# Minibinder design against a bacterial ArsR family transcriptional regulator

Target sequence: MEHKNATHALAALGHATRLSIFRLLVQAGSGGKLAGDIAQSLSLPGATLSFHLKELLAAGLITAEQRGRTICYRAEFEAMSSLVAYLTENCCADEQACERPAGC

Starting binder sequence: SVDALYKAAAEVVEEYKGSSKFSKYAKILEKVFGGKAAEERYKKMGLSANMLHVAFALLMMQEALKNGESVDDAMEFIDKIDEAAKKNQ

A model of the two together, with the target as the first chain:
Amino acid sequence: MEHKNATHALAALGHATRLSIFRLLVQAGSGGKLAGDIAQSLSLPGATLSFHLKELLAAGLITAEQRGRTICYRAEFEAMSSLVAYLTENCCADEQACERPAGC
Amino acid sequence: SVDALYKAAAEVVEEYKGSSKFSKYAKILEKVFGGKAAEERYKKMGLSANMLHVAFALLMMQEALKNGESVDDAMEFIDKIDEAAKKNQ
């Protein structure tokens, strides 16, 4: 993962509302959540939610699927995994000073 | 600030490394982000304090998923770091 893409994604999640949306979708797993359910869970106005979802979509952190009159949003787990791998890739740059975590 | 976040993270790691609920999060946070060498490394990557906070959150959420646990538990651990950072300001 390129540094530029990683910092863009980290910046997109650097908003309390967007991080809350993302954690909700990560917990939902591959089934995702409908926009109305996200709005209700976070007590957000629809227009506010739509703005933040667009930001997360643009960063590649979530996907959207049209389901009739509603949209189902999902966390992009490949993107999340790539971000974590990017962040942990240098954790053992000095192997004498760093013990790698499980899965790193 | 990055310094305040690292100090808070170190305090929370020490407080909860013996906790049945949070010890796994404390251990992996310390392994990945702990120590002076790690702090220097992430500063050189150009991460802001806000980005580093997100990095902690992502690592904790991935750890929760790996263990089949709720991401809410991971985010409770992050909230403890935020609380500690406020006390240090």

All structures and binding effects described here are computed predictions, not measurements.

## 1. H to R at position 53

The variant with H to R at position 53 is predicted to bind about as well as the starting design, which remains the incumbent. On binder helix 4, H53 only grazes target L19, and arginine does the same, so the longer, charged side chain appears to find no new partner. Binder M51 loses contact with target T7 and A11 at no evident cost.

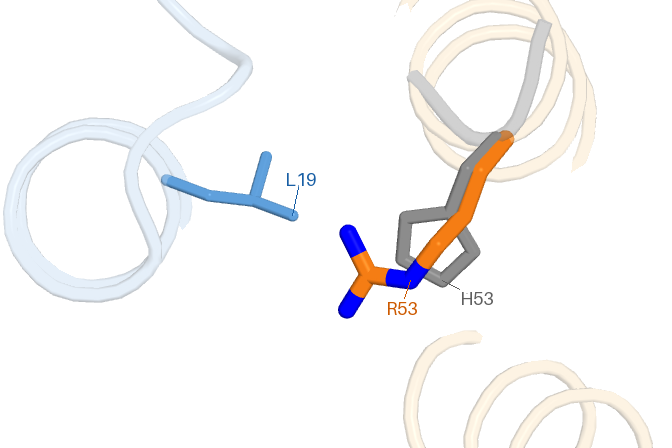
H to R at position 53, with the old side chain in gray, the new one in orange and target L19 in blue. In every panel, a dashed line is a polar contact in that particular model; the text goes by what most predictions agree on, which may be fewer bonds.

## 2. Y to F at position 6

Once Y is changed to F at position 6, the binder is expected to grip the target more tightly than the incumbent does. Neither residue, on binder helix 1, keeps in contact with the target, so the interface does not explain the gain. Removing the hydroxyl may suit the binder's own packing. This candidate becomes the incumbent.

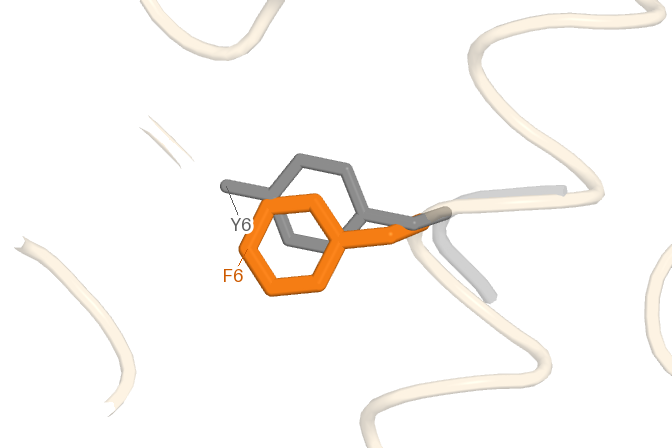
Y to F at position 6, with no target residue near enough to draw.

## 3. F to L at position 77

Following F to L at binder position 77, predicted affinity increases relative to the incumbent, and the substitution is kept. This helix 5 residue has no lasting contact with the target in either form. Elsewhere, binder M61 gains contact with target V26, and a hydrogen bond to target Q27 now comes from the backbone of binder D72 in place of binder S70. The smaller leucine may let helices 4 and 5 settle differently against the target.

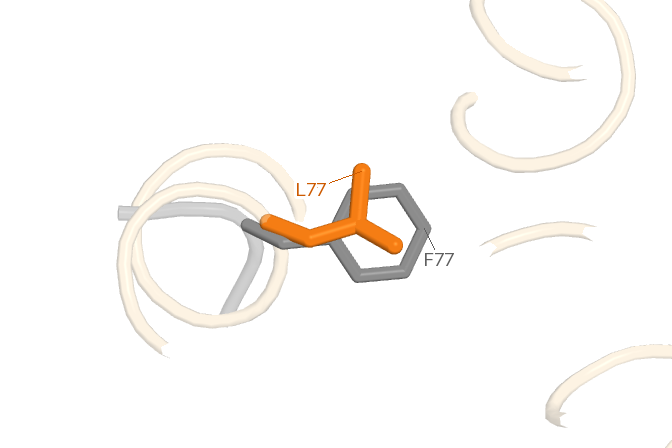
F to L at binder position 77, with no target residue within drawing range.

## 4. G to I at position 35

As a result of G to I at position 35, modelled affinity decreases sharply, and the incumbent stays. Neither residue in this binder loop engages the target. Binder R41 loses contact with target C91, as does binder A57 with target L19, while binder M51 reaches target A11 and binder Q62 hydrogen-bonds to target S81. Glycine allows backbone angles that a beta-branched residue disfavors, so strain in the loop is a plausible cause.

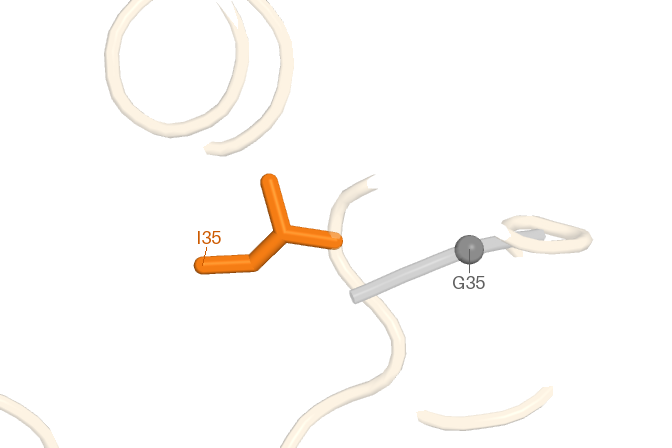
G to I at position 35, with no target residue close enough to show.

## 5. Y to S at position 42

The candidate with Y to S at position 42 is predicted to bind worse than the incumbent and is dropped. From binder helix 3, Y42 hydrogen-bonds to the backbone of target L87, whereas serine makes no persistent contact. Both carry a hydroxyl, but the tyrosine ring probably supplies the reach needed to use it. A new backbone hydrogen bond from binder M45 to target H3 does not compensate.

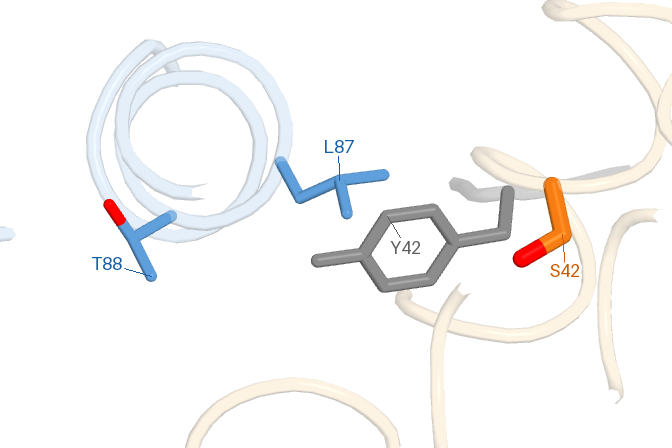
Y to S at position 42, shown with target L87 and T88.

## 6. A to L at position 55

Once A becomes L at position 55, the binder is expected to hold the target more loosely than the incumbent does, so alanine stays. Both residues rest against target L87 from binder helix 4. With leucine, binder R41 and M45 lose target C91 and Y86 respectively, and M45 instead touches and hydrogen-bonds to target H3. The added bulk may push binder helix 3 out of place.

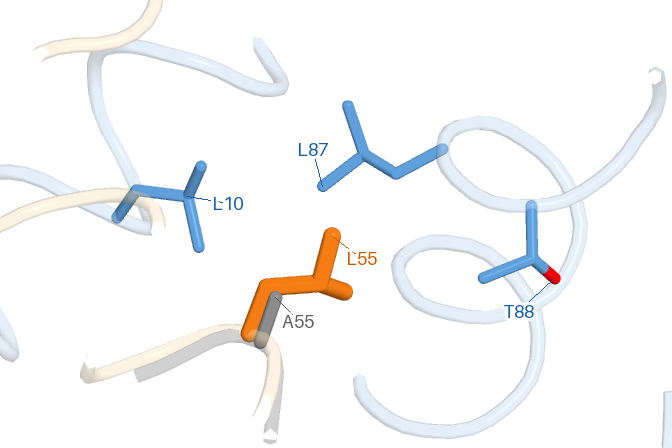
A to L at position 55, shown with target L10, L87 and T88.

## 7. M to L at position 75

With the incumbent as reference, computed affinity decreases following M to L at position 75, and methionine is retained. Either side chain on binder helix 5 lies against target R23. The losses appear on helix 4, where binder N50 gives up its hydrogen bond to the backbone of target G14 and binder A57 leaves target L19. Flexible, unbranched methionine may fit along the arginine in a way that leucine cannot without shifting the binder.

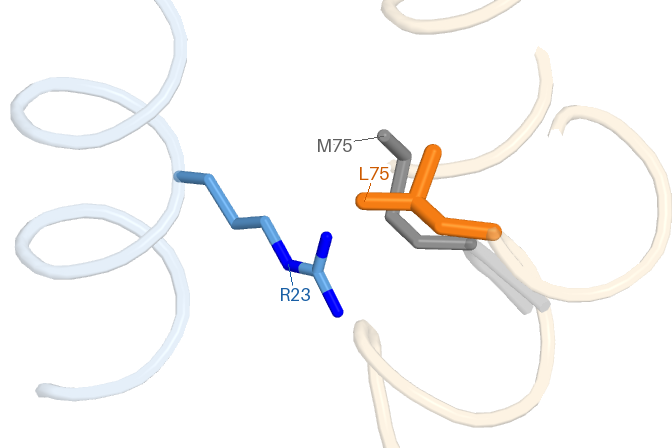
M to L at position 75, shown with target R23.

## 8. M to I at position 51

As a result of M to I at position 51, predicted affinity falls below that of the incumbent, which is kept. This helix 4 position touches target L10 before and after, but binder V54, a turn along the helix, loses its own contact with that leucine. Shorter and branched near the backbone, isoleucine may fill this hydrophobic patch less well.

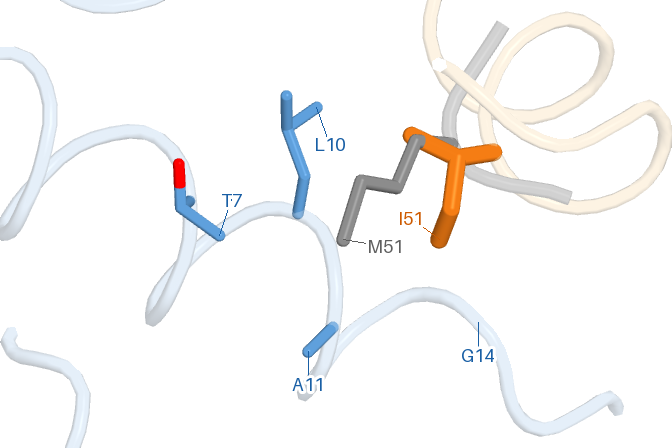
M to I at position 51, shown with target T7, L10, A11 and G14.

## 9. R to S at position 41

The variant with R to S at position 41 is modelled as binding worse than the incumbent and is set aside. On binder helix 3, R41 forms a salt bridge with target D94, hydrogen-bonds to the backbone of target N90, and lies along target N90 and C91. Serine merely brushes N90, so the loss of length and positive charge likely explains the result. Binder N50 also loses its packing against target G14, and binder D72 its hydrogen bond to target Q27, although binder M51 gains target A11.

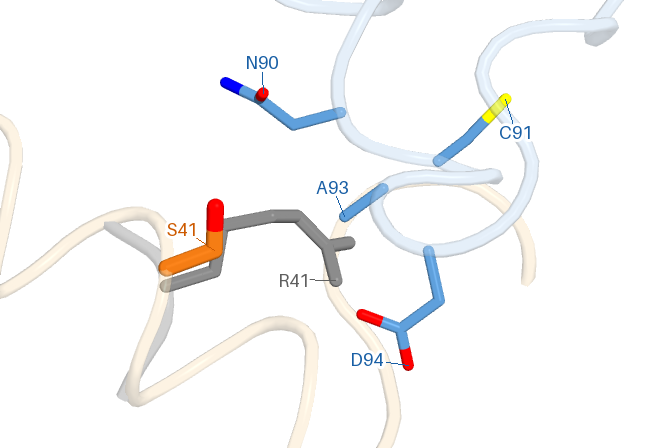
R to S at position 41, shown with target N90, C91, A93 and D94.

## 10. V to H at position 32

Once V is changed to H at position 32, the predicted grip is looser than the incumbent's, and valine stays. Both residues meet target T88 from binder helix 2. Binder M51 picks up target A11, but binder N50 loses both its hydrogen bond and its packing at target G14. The larger, more polar ring may fit poorly beside the threonine and tilt the binder.

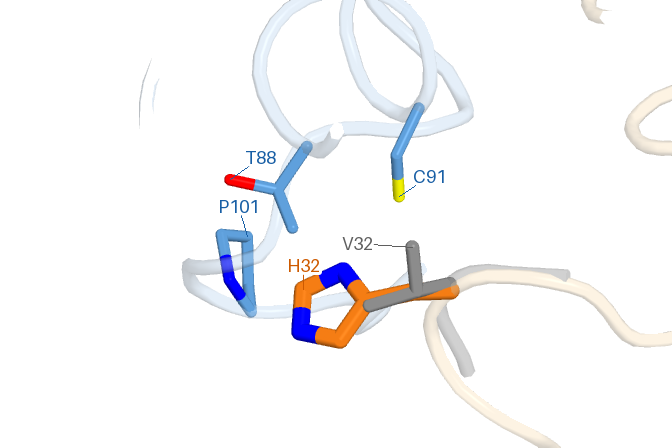
V to H at position 32, shown with target T88, C91 and P101.

## 11. A to I at position 55

Following A to I at position 55, modelled affinity decreases greatly relative to the incumbent, and the candidate is discarded. Isoleucine still touches target L87, but binder R41, M45 and M51 lose their packing against target N90, Y86 and L10 respectively. Together with the leucine result, this suggests room for only a small side chain. Isoleucine may fare worse because its bulk sits next to the helix backbone, where it cannot swing aside.

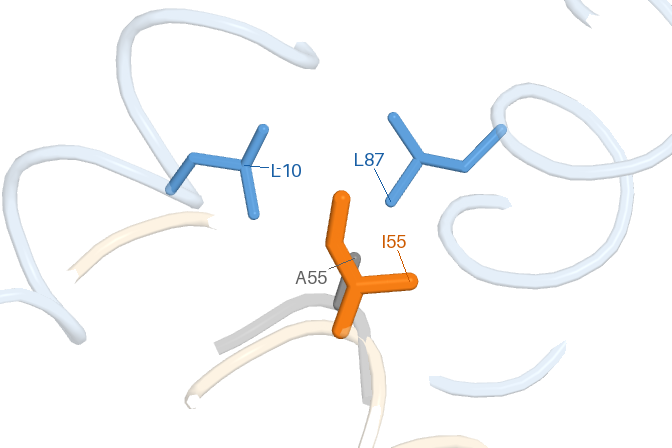
A to I at position 55, shown with target L10 and L87.

## 12. F to Y at position 6

As a result of F to Y at position 6, computed affinity decreases, and the incumbent keeps F6. This reverses the substitution in candidate 2, and again no target contact accounts for the difference. The two results agree, showing that the predicted preference for phenylalanine persists with leucine at binder position 77.

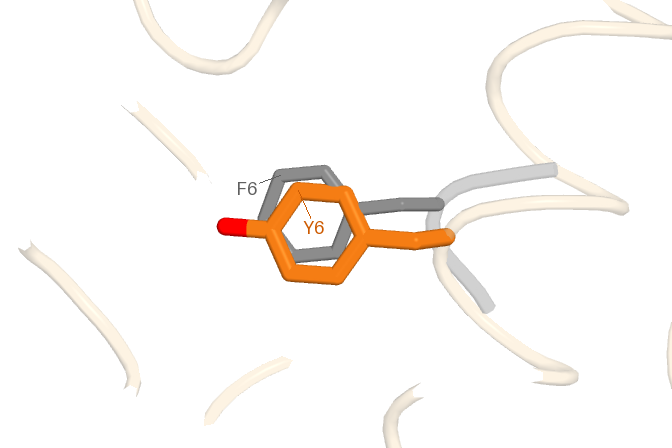
F to Y at position 6, with no target residue near enough to draw.

## 13. L to I at position 65

The candidate with L to I at position 65 is predicted to bind about as well as the incumbent, which stays. From binder helix 4, both isomers contact target V26 and F77, suggesting that this hydrophobic patch accepts either branching pattern. An added contact between binder V32 and target C104 brings no clear benefit.

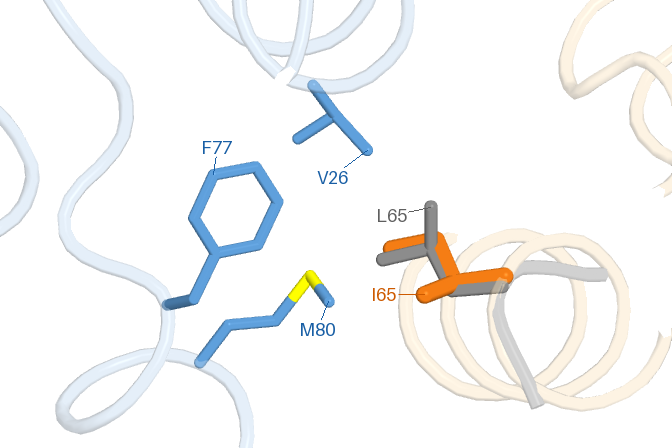
L to I at position 65, shown with target V26, F77 and M80.

## 14. N to T at position 50

Once N becomes T at position 50, the binder is expected to grip about as tightly as the incumbent, and the substitution is not carried forward. On binder helix 4, threonine stays against target G14 but lacks asparagine's hydrogen bond to its backbone. Binder I28 gains contact with target G103, while binder D72 loses its hydrogen bond to target Q27. The bond to G14 thus seems dispensable, so its loss alone probably does not explain candidates 7 and 10.

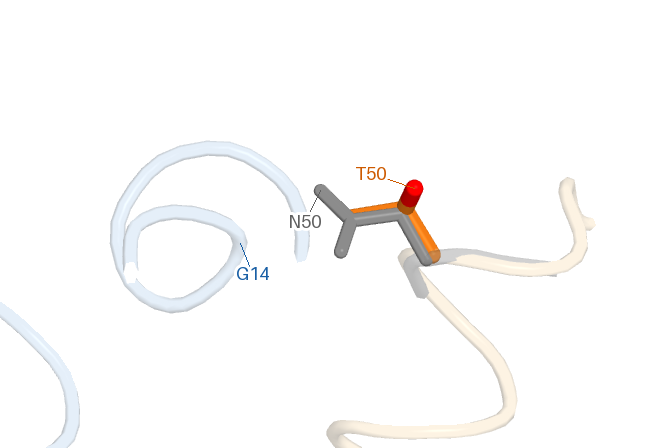
N to T at position 50, shown with target G14.

## 15. A to I at position 85

Against the incumbent, predicted affinity increases following A to I at position 85, and this candidate takes its place. Neither residue on binder helix 5 stays in touch with the target, leaving the gain unexplained by contacts. A larger hydrophobic side chain may anchor the end of this helix to the rest of the binder.

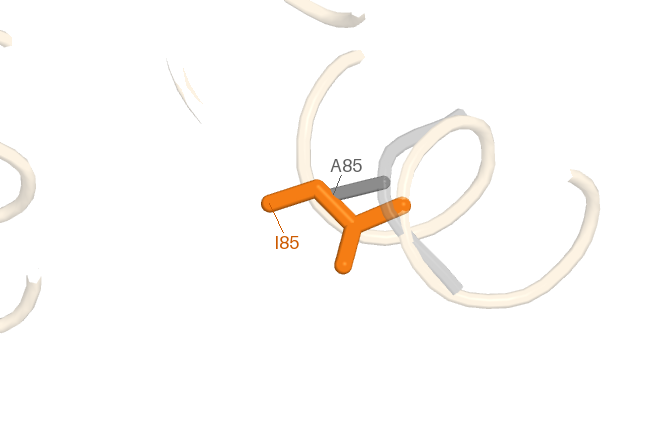
A to I at position 85, with no target residue close enough to show.

## 16. D to A at position 72

After D to A at position 72, modelled affinity holds, and the incumbent is unchanged. On binder helix 5, D72 forms a salt bridge with target R23 and a backbone hydrogen bond to target Q27, whereas alanine only skims Q27. Binder D79 takes over the salt bridge, and binder Q62 and V71 gain contact with target M80 and V26 respectively. These replacements may offset the loss.

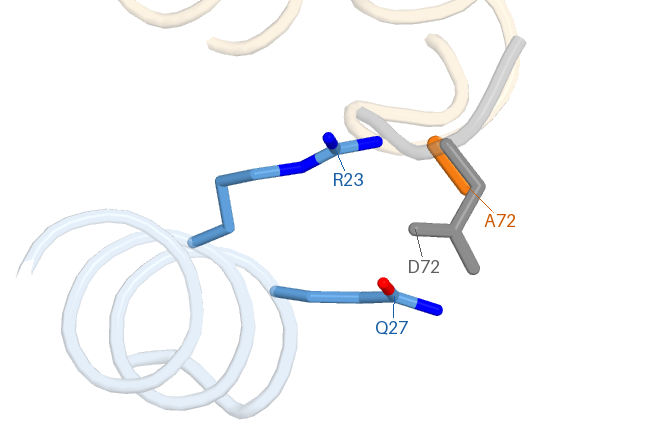
D to A at position 72, shown with target R23 and Q27.

## The final design

The best design is candidate 15, which combines Y to F at position 6, F to L at position 77 and A to I at position 85. It is predicted to bind far better than the starting design, and its interface is modelled with confidence.

Final binder sequence: SVDALFKAAAEVVEEYKGSSKFSKYAKILEKVFGGKAAEERYKKMGLSANMLHVAFALLMMQEALKNGESVDDAMELIDKIDEAIKKNQ

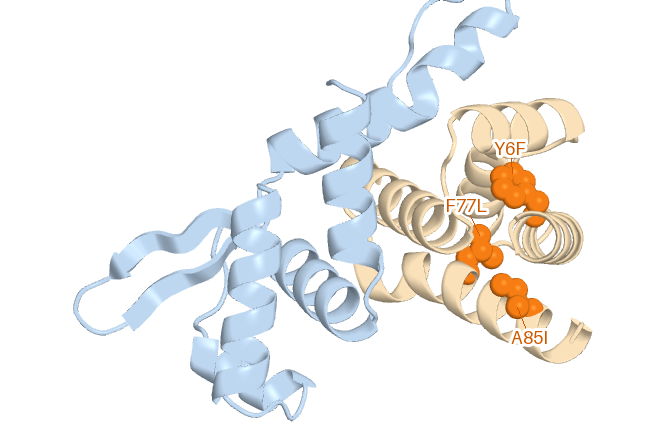
The whole final complex, with the target in pale blue, the binder in pale orange and side chains that differ from the start as orange spheres.

## What this target wants from a binder

The predictions favor a largely hydrophobic face on binder helix 4. Binder M51, V54, A55, A57, L58, M61 and L65 cover a surface that includes target L10, L13, L19, F22, V26, F77, M80, L83 and L87. Among the residues tried, binder position 55 does best with small alanine, positions 51 and 75 with flexible methionine, and position 32 with compact valine. Position 65 accepts leucine or isoleucine.

The favored polar contacts use long side chains on helix 3: binder R41 reaches target D94, and binder Y42 the backbone of target L87. Binder position 50 tolerates threonine, and position 72 tolerates alanine, perhaps because another acidic residue can pair with target R23.

The predictions disfavor bulk at binder position 55 and isoleucine in place of the loop glycine at 35, along with serine at 41 or 42, histidine at 32, isoleucine at 51 and leucine at 75. They favor keeping the interface side chains and adding binder F6, L77 and I85, which make no lasting target contact and may help by supporting the binder's own fold.